Designing a minibinder against a FaeA-like protein

How does a small protein grip a surface that is partly greasy and partly charged? This site on a FaeA-like protein from Sphingomonadaceae mixes aliphatic and aromatic side chains with arginines and other polar groups. A binder has to shield the nonpolar parts from water without leaving a buried charge short of a partner.

The target sequence is: MTRHRSDTSAAAYAGIAPMADHLRAVVHKVLYAHPSGLTVDETCKVAGYARYSLQPRFTELLKKGMIRDTGQRRRNVSGANAIVWRATVLDRQEGAA

The starting design, a helical minibinder of 92 residues, is: SEEELKEEEERLEEREDELEEILWILFYILVFIHPLIVEAKKKAKSSPGARIILPILKEIFDALEEIDFNIFDELDEVEDKLAKVRRKRAAQ

Co-folded model of the target and the binder:
């Protein structure tokens, strides 16, 4: 059984937006479960997703105020210092910026 | 110096937006290609066509993934610089 029905190339396009919503939820849940923080690569290993699938979700979640930069860095496989992210713990009195 | 920091922040924000757009395009393309590779792998033993197309798809995927990796590394650097510039501006 194929995942790509030949009768609709629009199905591949229509799958991108709901997939991004799902992947953002995955990233947020994993980071929420790891309050000390994770890099993108660490999050990918925990969640079982490729880097290209989850990486854009971090930018999106940051802009939504759902994650934050911890200020910590860890080395990536490339040798670059990767940002250590964590889920934002919102105190409801403070409100989201 | 404050004017220089403001201009640097604006340049970094523009670059950040550019890199994010590129990463979104790469995500779209790579998510589209990946299941084609998975399916070709499943069919490679029984389909000569799948055996031919599989290495081509892998080569394209690997090249795009390398670009994605480089773009992501640059975005990390831009984000780090933005955080530093914003802290310097807030301290003034």

All structures and binding effects described here come from prediction, and none has been measured. Each round makes a substitution in the template, meaning the best design so far, and compares the variant with it.

1. What does E39K, a charge reversal in the binder's first helix, do? The variant scores about level with the template. Neither design can be placed reliably on the target, so there are no contacts to explain why glutamate and lysine fare alike. The starting design remains the template.

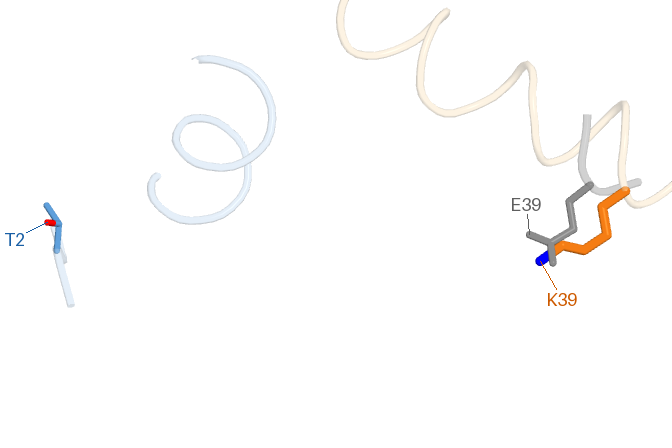
E39K is shown with target T2, with the old side chain in gray, the new one in orange and the target in blue. The close-ups each come from a single predicted structure, whose polar contacts are dashed; the discussion ignores those that don't recur across predictions.

2. How does the design fare with L23F, which puts an aromatic ring in the first helix? The predicted effect is negative. Phenylalanine is larger and flatter than leucine, but the binder's placement is uncertain with either, and the drop cannot be traced to a particular contact. Binder L23 stays.

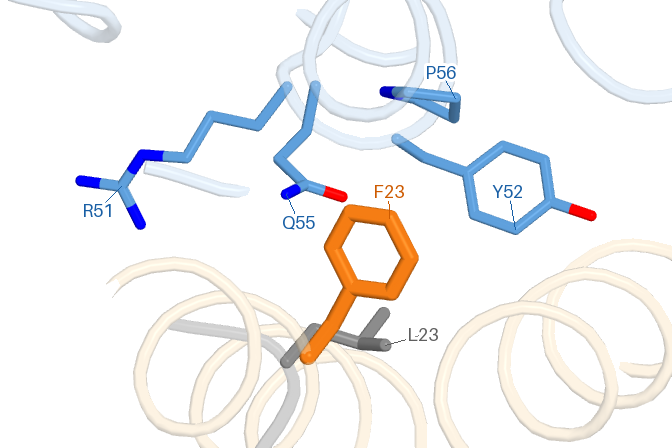
L23F is shown with target R51, Y52, Q55 and P56, with the old binder laid onto the new pose.

3. What follows from W24K, one position further along the same helix? This variant scores below the template. A broad indole ring gives way to a flexible, positively charged chain, which may remove useful surface, although neither design offers a dependable complex in which to check that idea. The binder keeps W24.

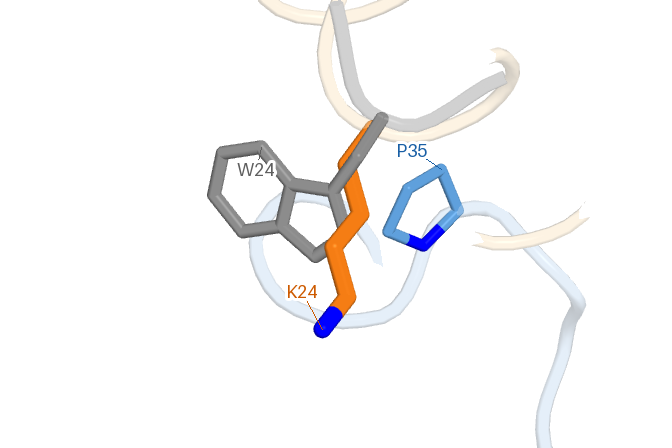
W24K is shown with target P35, with the old binder superimposed on the new pose.

4. What does F72I, in the binder's second helix, bring? The predicted effect is positive, and the variant becomes the template. Whereas the phenylalanine design has no well-defined position on the target, this one does, with binder I72 resting against target R51 and Q55. A compact, branched side chain may fit the hydrocarbon portions of these polar residues better than a wide ring.

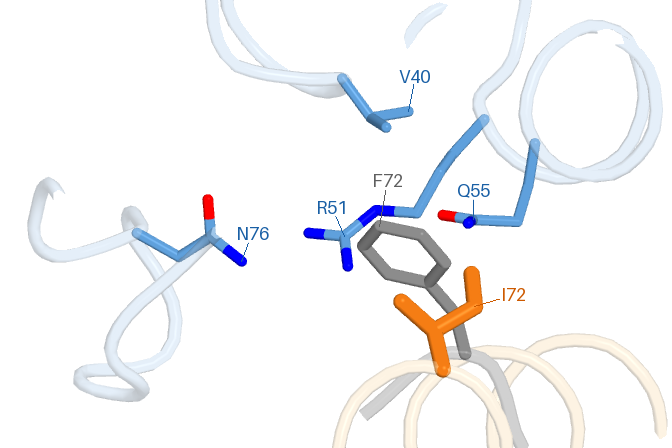
F72I is shown with target V40, R51, Q55 and N76.

5. How does L30I, an exchange of isomers in the first helix, compare? It scores far below the template. Binder L30 lies against target Y52, and with isoleucine the complex is no longer predicted with confidence. Since the two side chains are equal in size, shape is the likely issue: branching next to the backbone may spoil the fit against the tyrosine or disturb the helix.

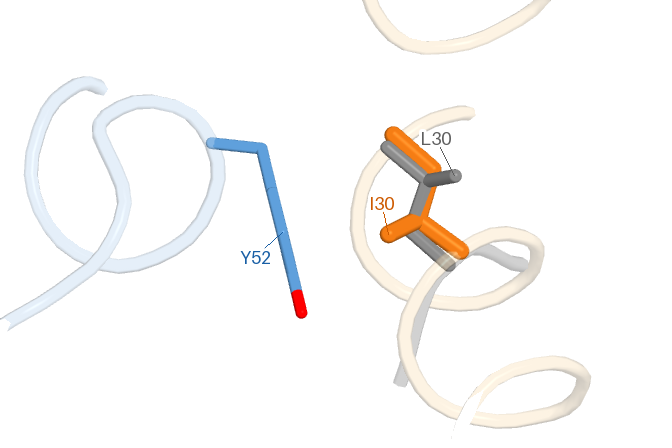
L30I is shown with target Y52, with the variant laid onto the template's pose.

6. What happens with F69L in the second helix? The predicted effect is neutral. Binder F69 leans on target R51, and leucine does the same, which suggests that the aromatic ring offers the arginine little beyond ordinary nonpolar contact. The template is unchanged.

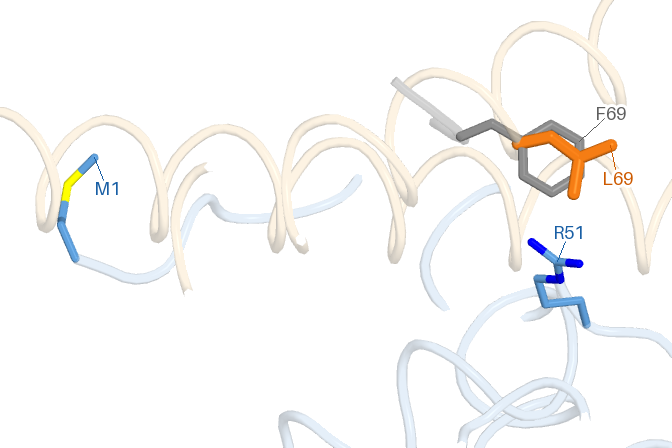
F69L is shown with target M1 and R51.

7. What comes of E79R, which reverses a charge in the second helix? The variant scores far above the template and replaces it. Binder E79 touches only target I83. Arginine keeps that contact, reaches target W85 and forms a hydrogen bond to target T59. Its longer chain and hydrogen-donating tip probably suit a patch where a hydroxyl sits near nonpolar groups, so the gain need not come from charge as such.

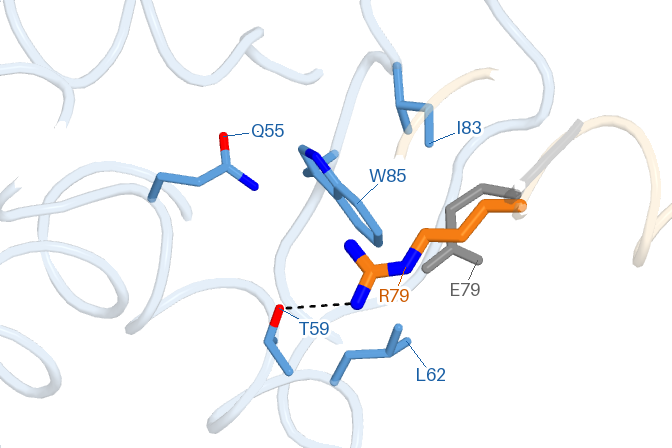
E79R is shown with target Q55, T59, L62, I83 and W85.

8. How does the next position in that helix respond to D80V? The predicted effect is strongly negative. Binder D80 forms a salt bridge with target R73, which valine cannot do, and the variant lacks a reliable placement. Losing the charge pair is a plausible cause, perhaps compounded by valine's modest tendency to form helices. The aspartate is retained.

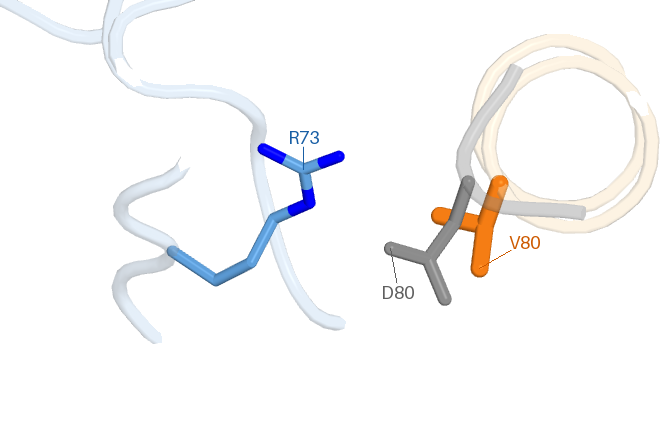
D80V is shown with target R73.

9. Where does D68I, also in the second helix, leave the design? It scores far below the template. Binder D68 sits against target Y52, while the isoleucine variant has no trustworthy bound arrangement. A residue that touches an aromatic ring need not be hydrophobic. The aspartate's small size or its charge may matter, though the contact alone does not say which.

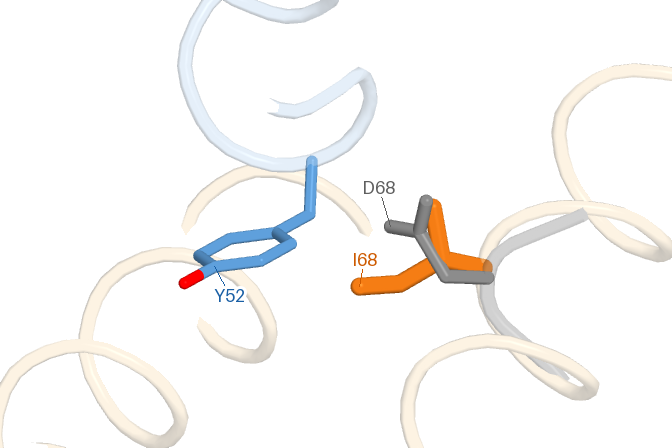
D68I is shown with target Y52, with the variant superimposed on the template's pose.

10. What is the result of V31A, which shortens a side chain in the first helix? The predicted effect is large and negative. Binder V31 covers target I16 and M19, whereas alanine merely grazes target Y52. The hydrogen bond from binder W24 to target E60 also disappears, as does the salt bridge from binder D73 to target R51. Valine's bulk seems to help seat the wider interface, and it stays.

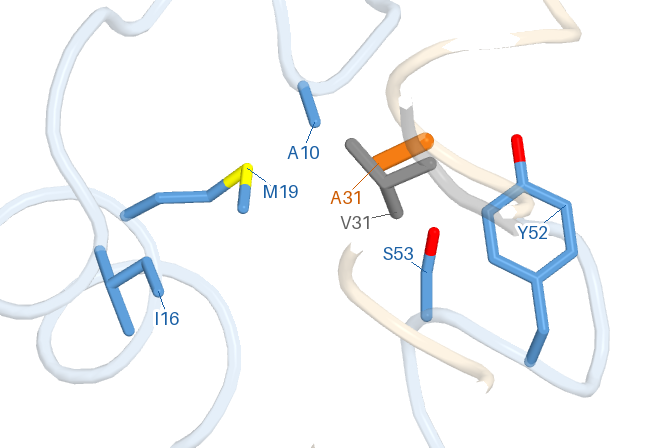
V31A is shown with target A10, I16, M19, Y52 and S53.

11. What about D68T, which places a small, neutral polar residue in the second helix? The variant scores far below the template. Binder D68 contacts target Y52, but with threonine the docking becomes uncertain, as it does with isoleucine. Polarity alone appears insufficient. Both replacements remove the charge and branch next to the backbone, so either feature could be responsible.

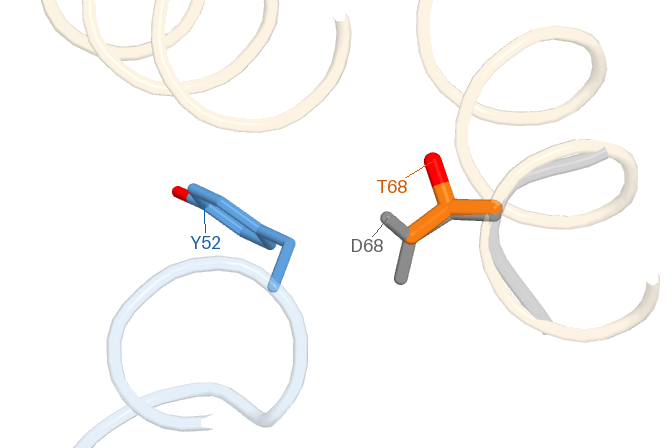
D68T is shown with target Y52, with the variant overlaid on the template's pose.

12. How does L30I in the first helix fare now that the template carries E79R? Again the predicted effect is strongly negative. The complex in which binder L30 meets target Y52 gives way to one that cannot be modelled confidently. The gain on the second helix apparently does not make up for an altered shape here.

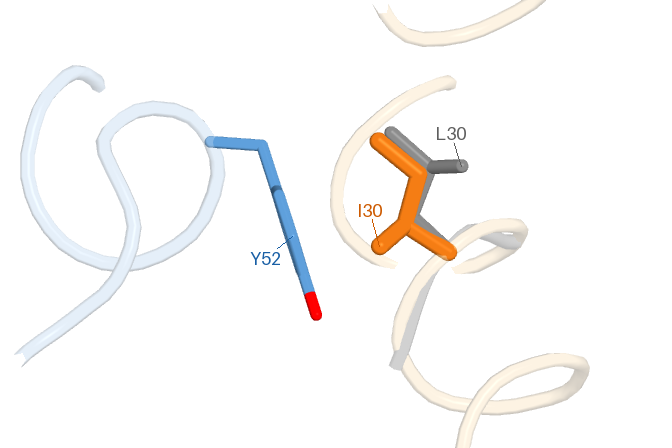
L30I is shown with target Y52, with the variant laid onto the current template's pose.

13. What does I72K, which adds a positive charge to the second helix, do? It scores far below the template. Binder I72 nestles against target R51 and Q55, and lysine leaves the binder without a clear position. Repulsion from the arginine may contribute. Taken with the phenylalanine of the starting design, this suggests a preference for a side chain that is both compact and uncharged.

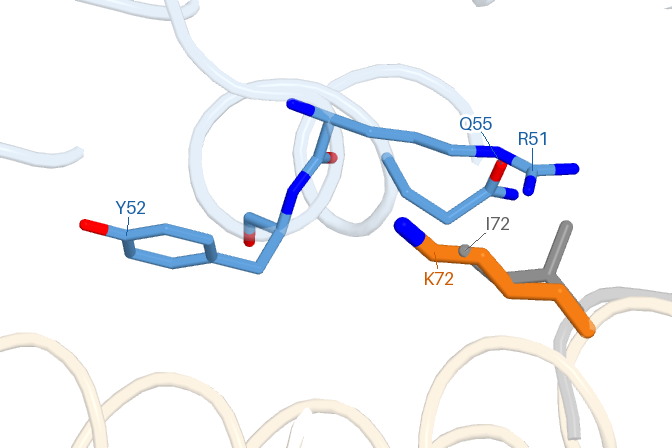
I72K is shown with target R51, Y52 and Q55, with the variant placed on the template's pose.

14. How does F69N, from a ring to a small amide in the second helix, compare? It scores above the template and is carried forward. Like phenylalanine, binder N69 lies against target R51, but it adds a hydrogen bond to that residue. Neither phenylalanine nor leucine has a side chain able to accept such a bond, which probably explains the gain. It comes even though binder F27 loses touch with target I16.

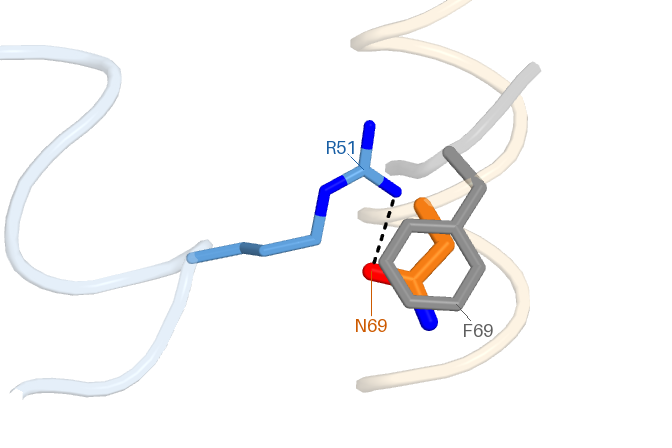
F69N is shown with target R51.

15. What changes with Y28K in the first helix? The variant scores about the same as the template. Lysine contacts target I16 as tyrosine does, presumably through its methylene groups, and binder F27 regains its own contact with target I16. The position seems not to require a ring, but with no clear gain the template keeps Y28.

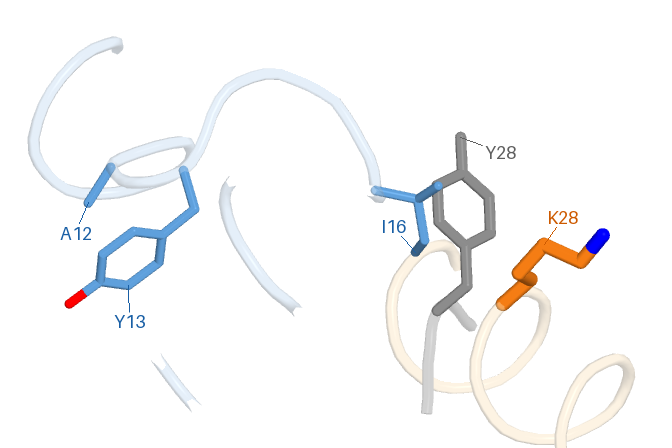
Y28K is shown with target A12, Y13 and I16.

16. What follows from A83G, toward the end of the second helix? The predicted effect is neutral. Binder A83 only brushes target R73, and glycine makes no lasting contact, so there appears to be little to lose. Binder D76 gains a hydrogen bond to the backbone of target I83, without a net benefit. The substitution is not kept.

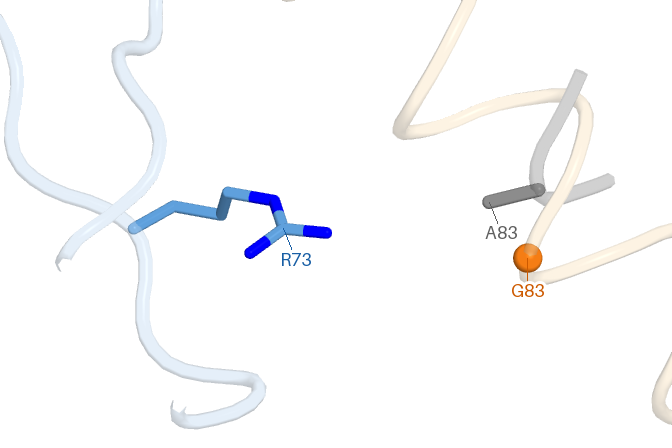
A83G is shown with target R73.

17. How does the first helix take L30S, a change to a small polar side chain? This design scores far below the template. Serine lacks the nonpolar surface that binder L30 presents to target Y52, and the bound arrangement becomes doubtful. Together with the isoleucine results, this suggests that the position depends on both the bulk and the shape of leucine.

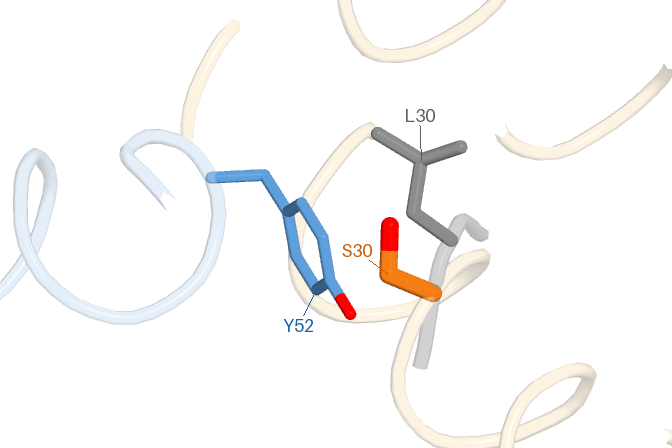
L30S is shown with target Y52.

18. What does F27D, from an aromatic to an acidic residue in the first helix, bring? The predicted effect is strongly negative. Binder F27 is surrounded by target M19, L23, Y52, S53, P56 and R57, of which aspartate reaches only P56. Binder D68 also loses contact with target Y52. A short carboxylate probably leaves this pocket unfilled and is costly to remove from water, even with an arginine nearby. The template stands.

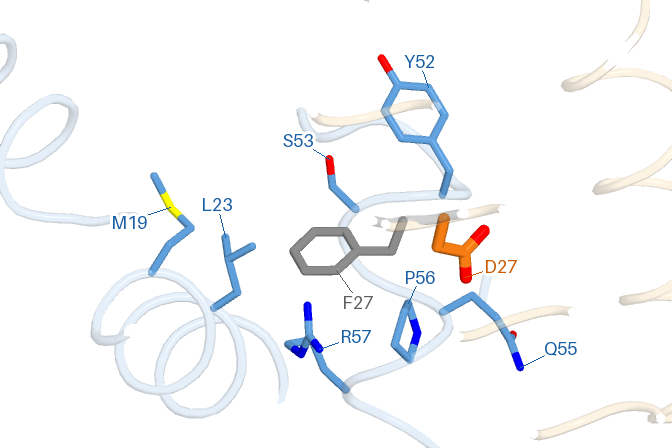
F27D is shown with target M19, L23, Y52, S53, Q55, P56 and R57.

The best design overall comes from round 14. It carries F72I, E79R and F69N, scores far above the starting design and has a confidently predicted interface.

Its sequence is: SEEELKEEEERLEEREDELEEILWILFYILVFIHPLIVEAKKKAKSSPGARIILPILKEIFDALEEIDNNIIDELDEVRDKLAKVRRKRAAQ

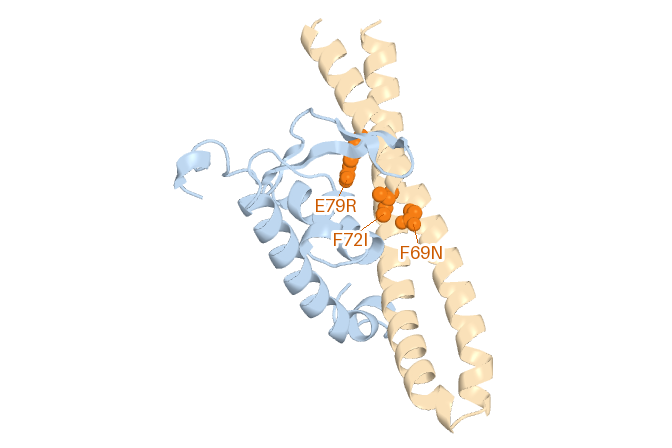
The whole final complex is shown with the target in pale blue, the binder in pale orange and the side chains that differ from the start as orange spheres.

What does this target want from a binder? On the first helix, the predictions favor well-fitted nonpolar side chains: an aromatic F27 in the pocket around target M19, L23 and P56, L30 against target Y52, and V31 against target M19. Binder W24 adds a hydrogen bond to target E60. The modelled salt bridge from binder E20 to target K63 is not tested by any substitution.

On the second helix, the predictions favor a compact, nonpolar I72 among polar partners for the target's arginines. Binder N69 hydrogen-bonds to target R51, binder D73 pairs with the same arginine, and binder D80 pairs with target R73. The long binder R79 spans target T59, I83 and W85, and aspartate is preferred at binder position 68, beside target Y52. The contacts of binder F61, D73 and D76 appear in the model, but these positions are not varied.

The predictions argue against shrinking the nonpolar anchors, placing aspartate at binder position 27 or lysine at 72, and putting side chains that branch next to the backbone at 30, 68 or 80. Binder positions 28 and 83 look more forgiving. Overall, they favor hydrocarbon shaped to fit the target's nonpolar patches, with carboxylates or hydrogen-bond acceptors facing target R51 and R73.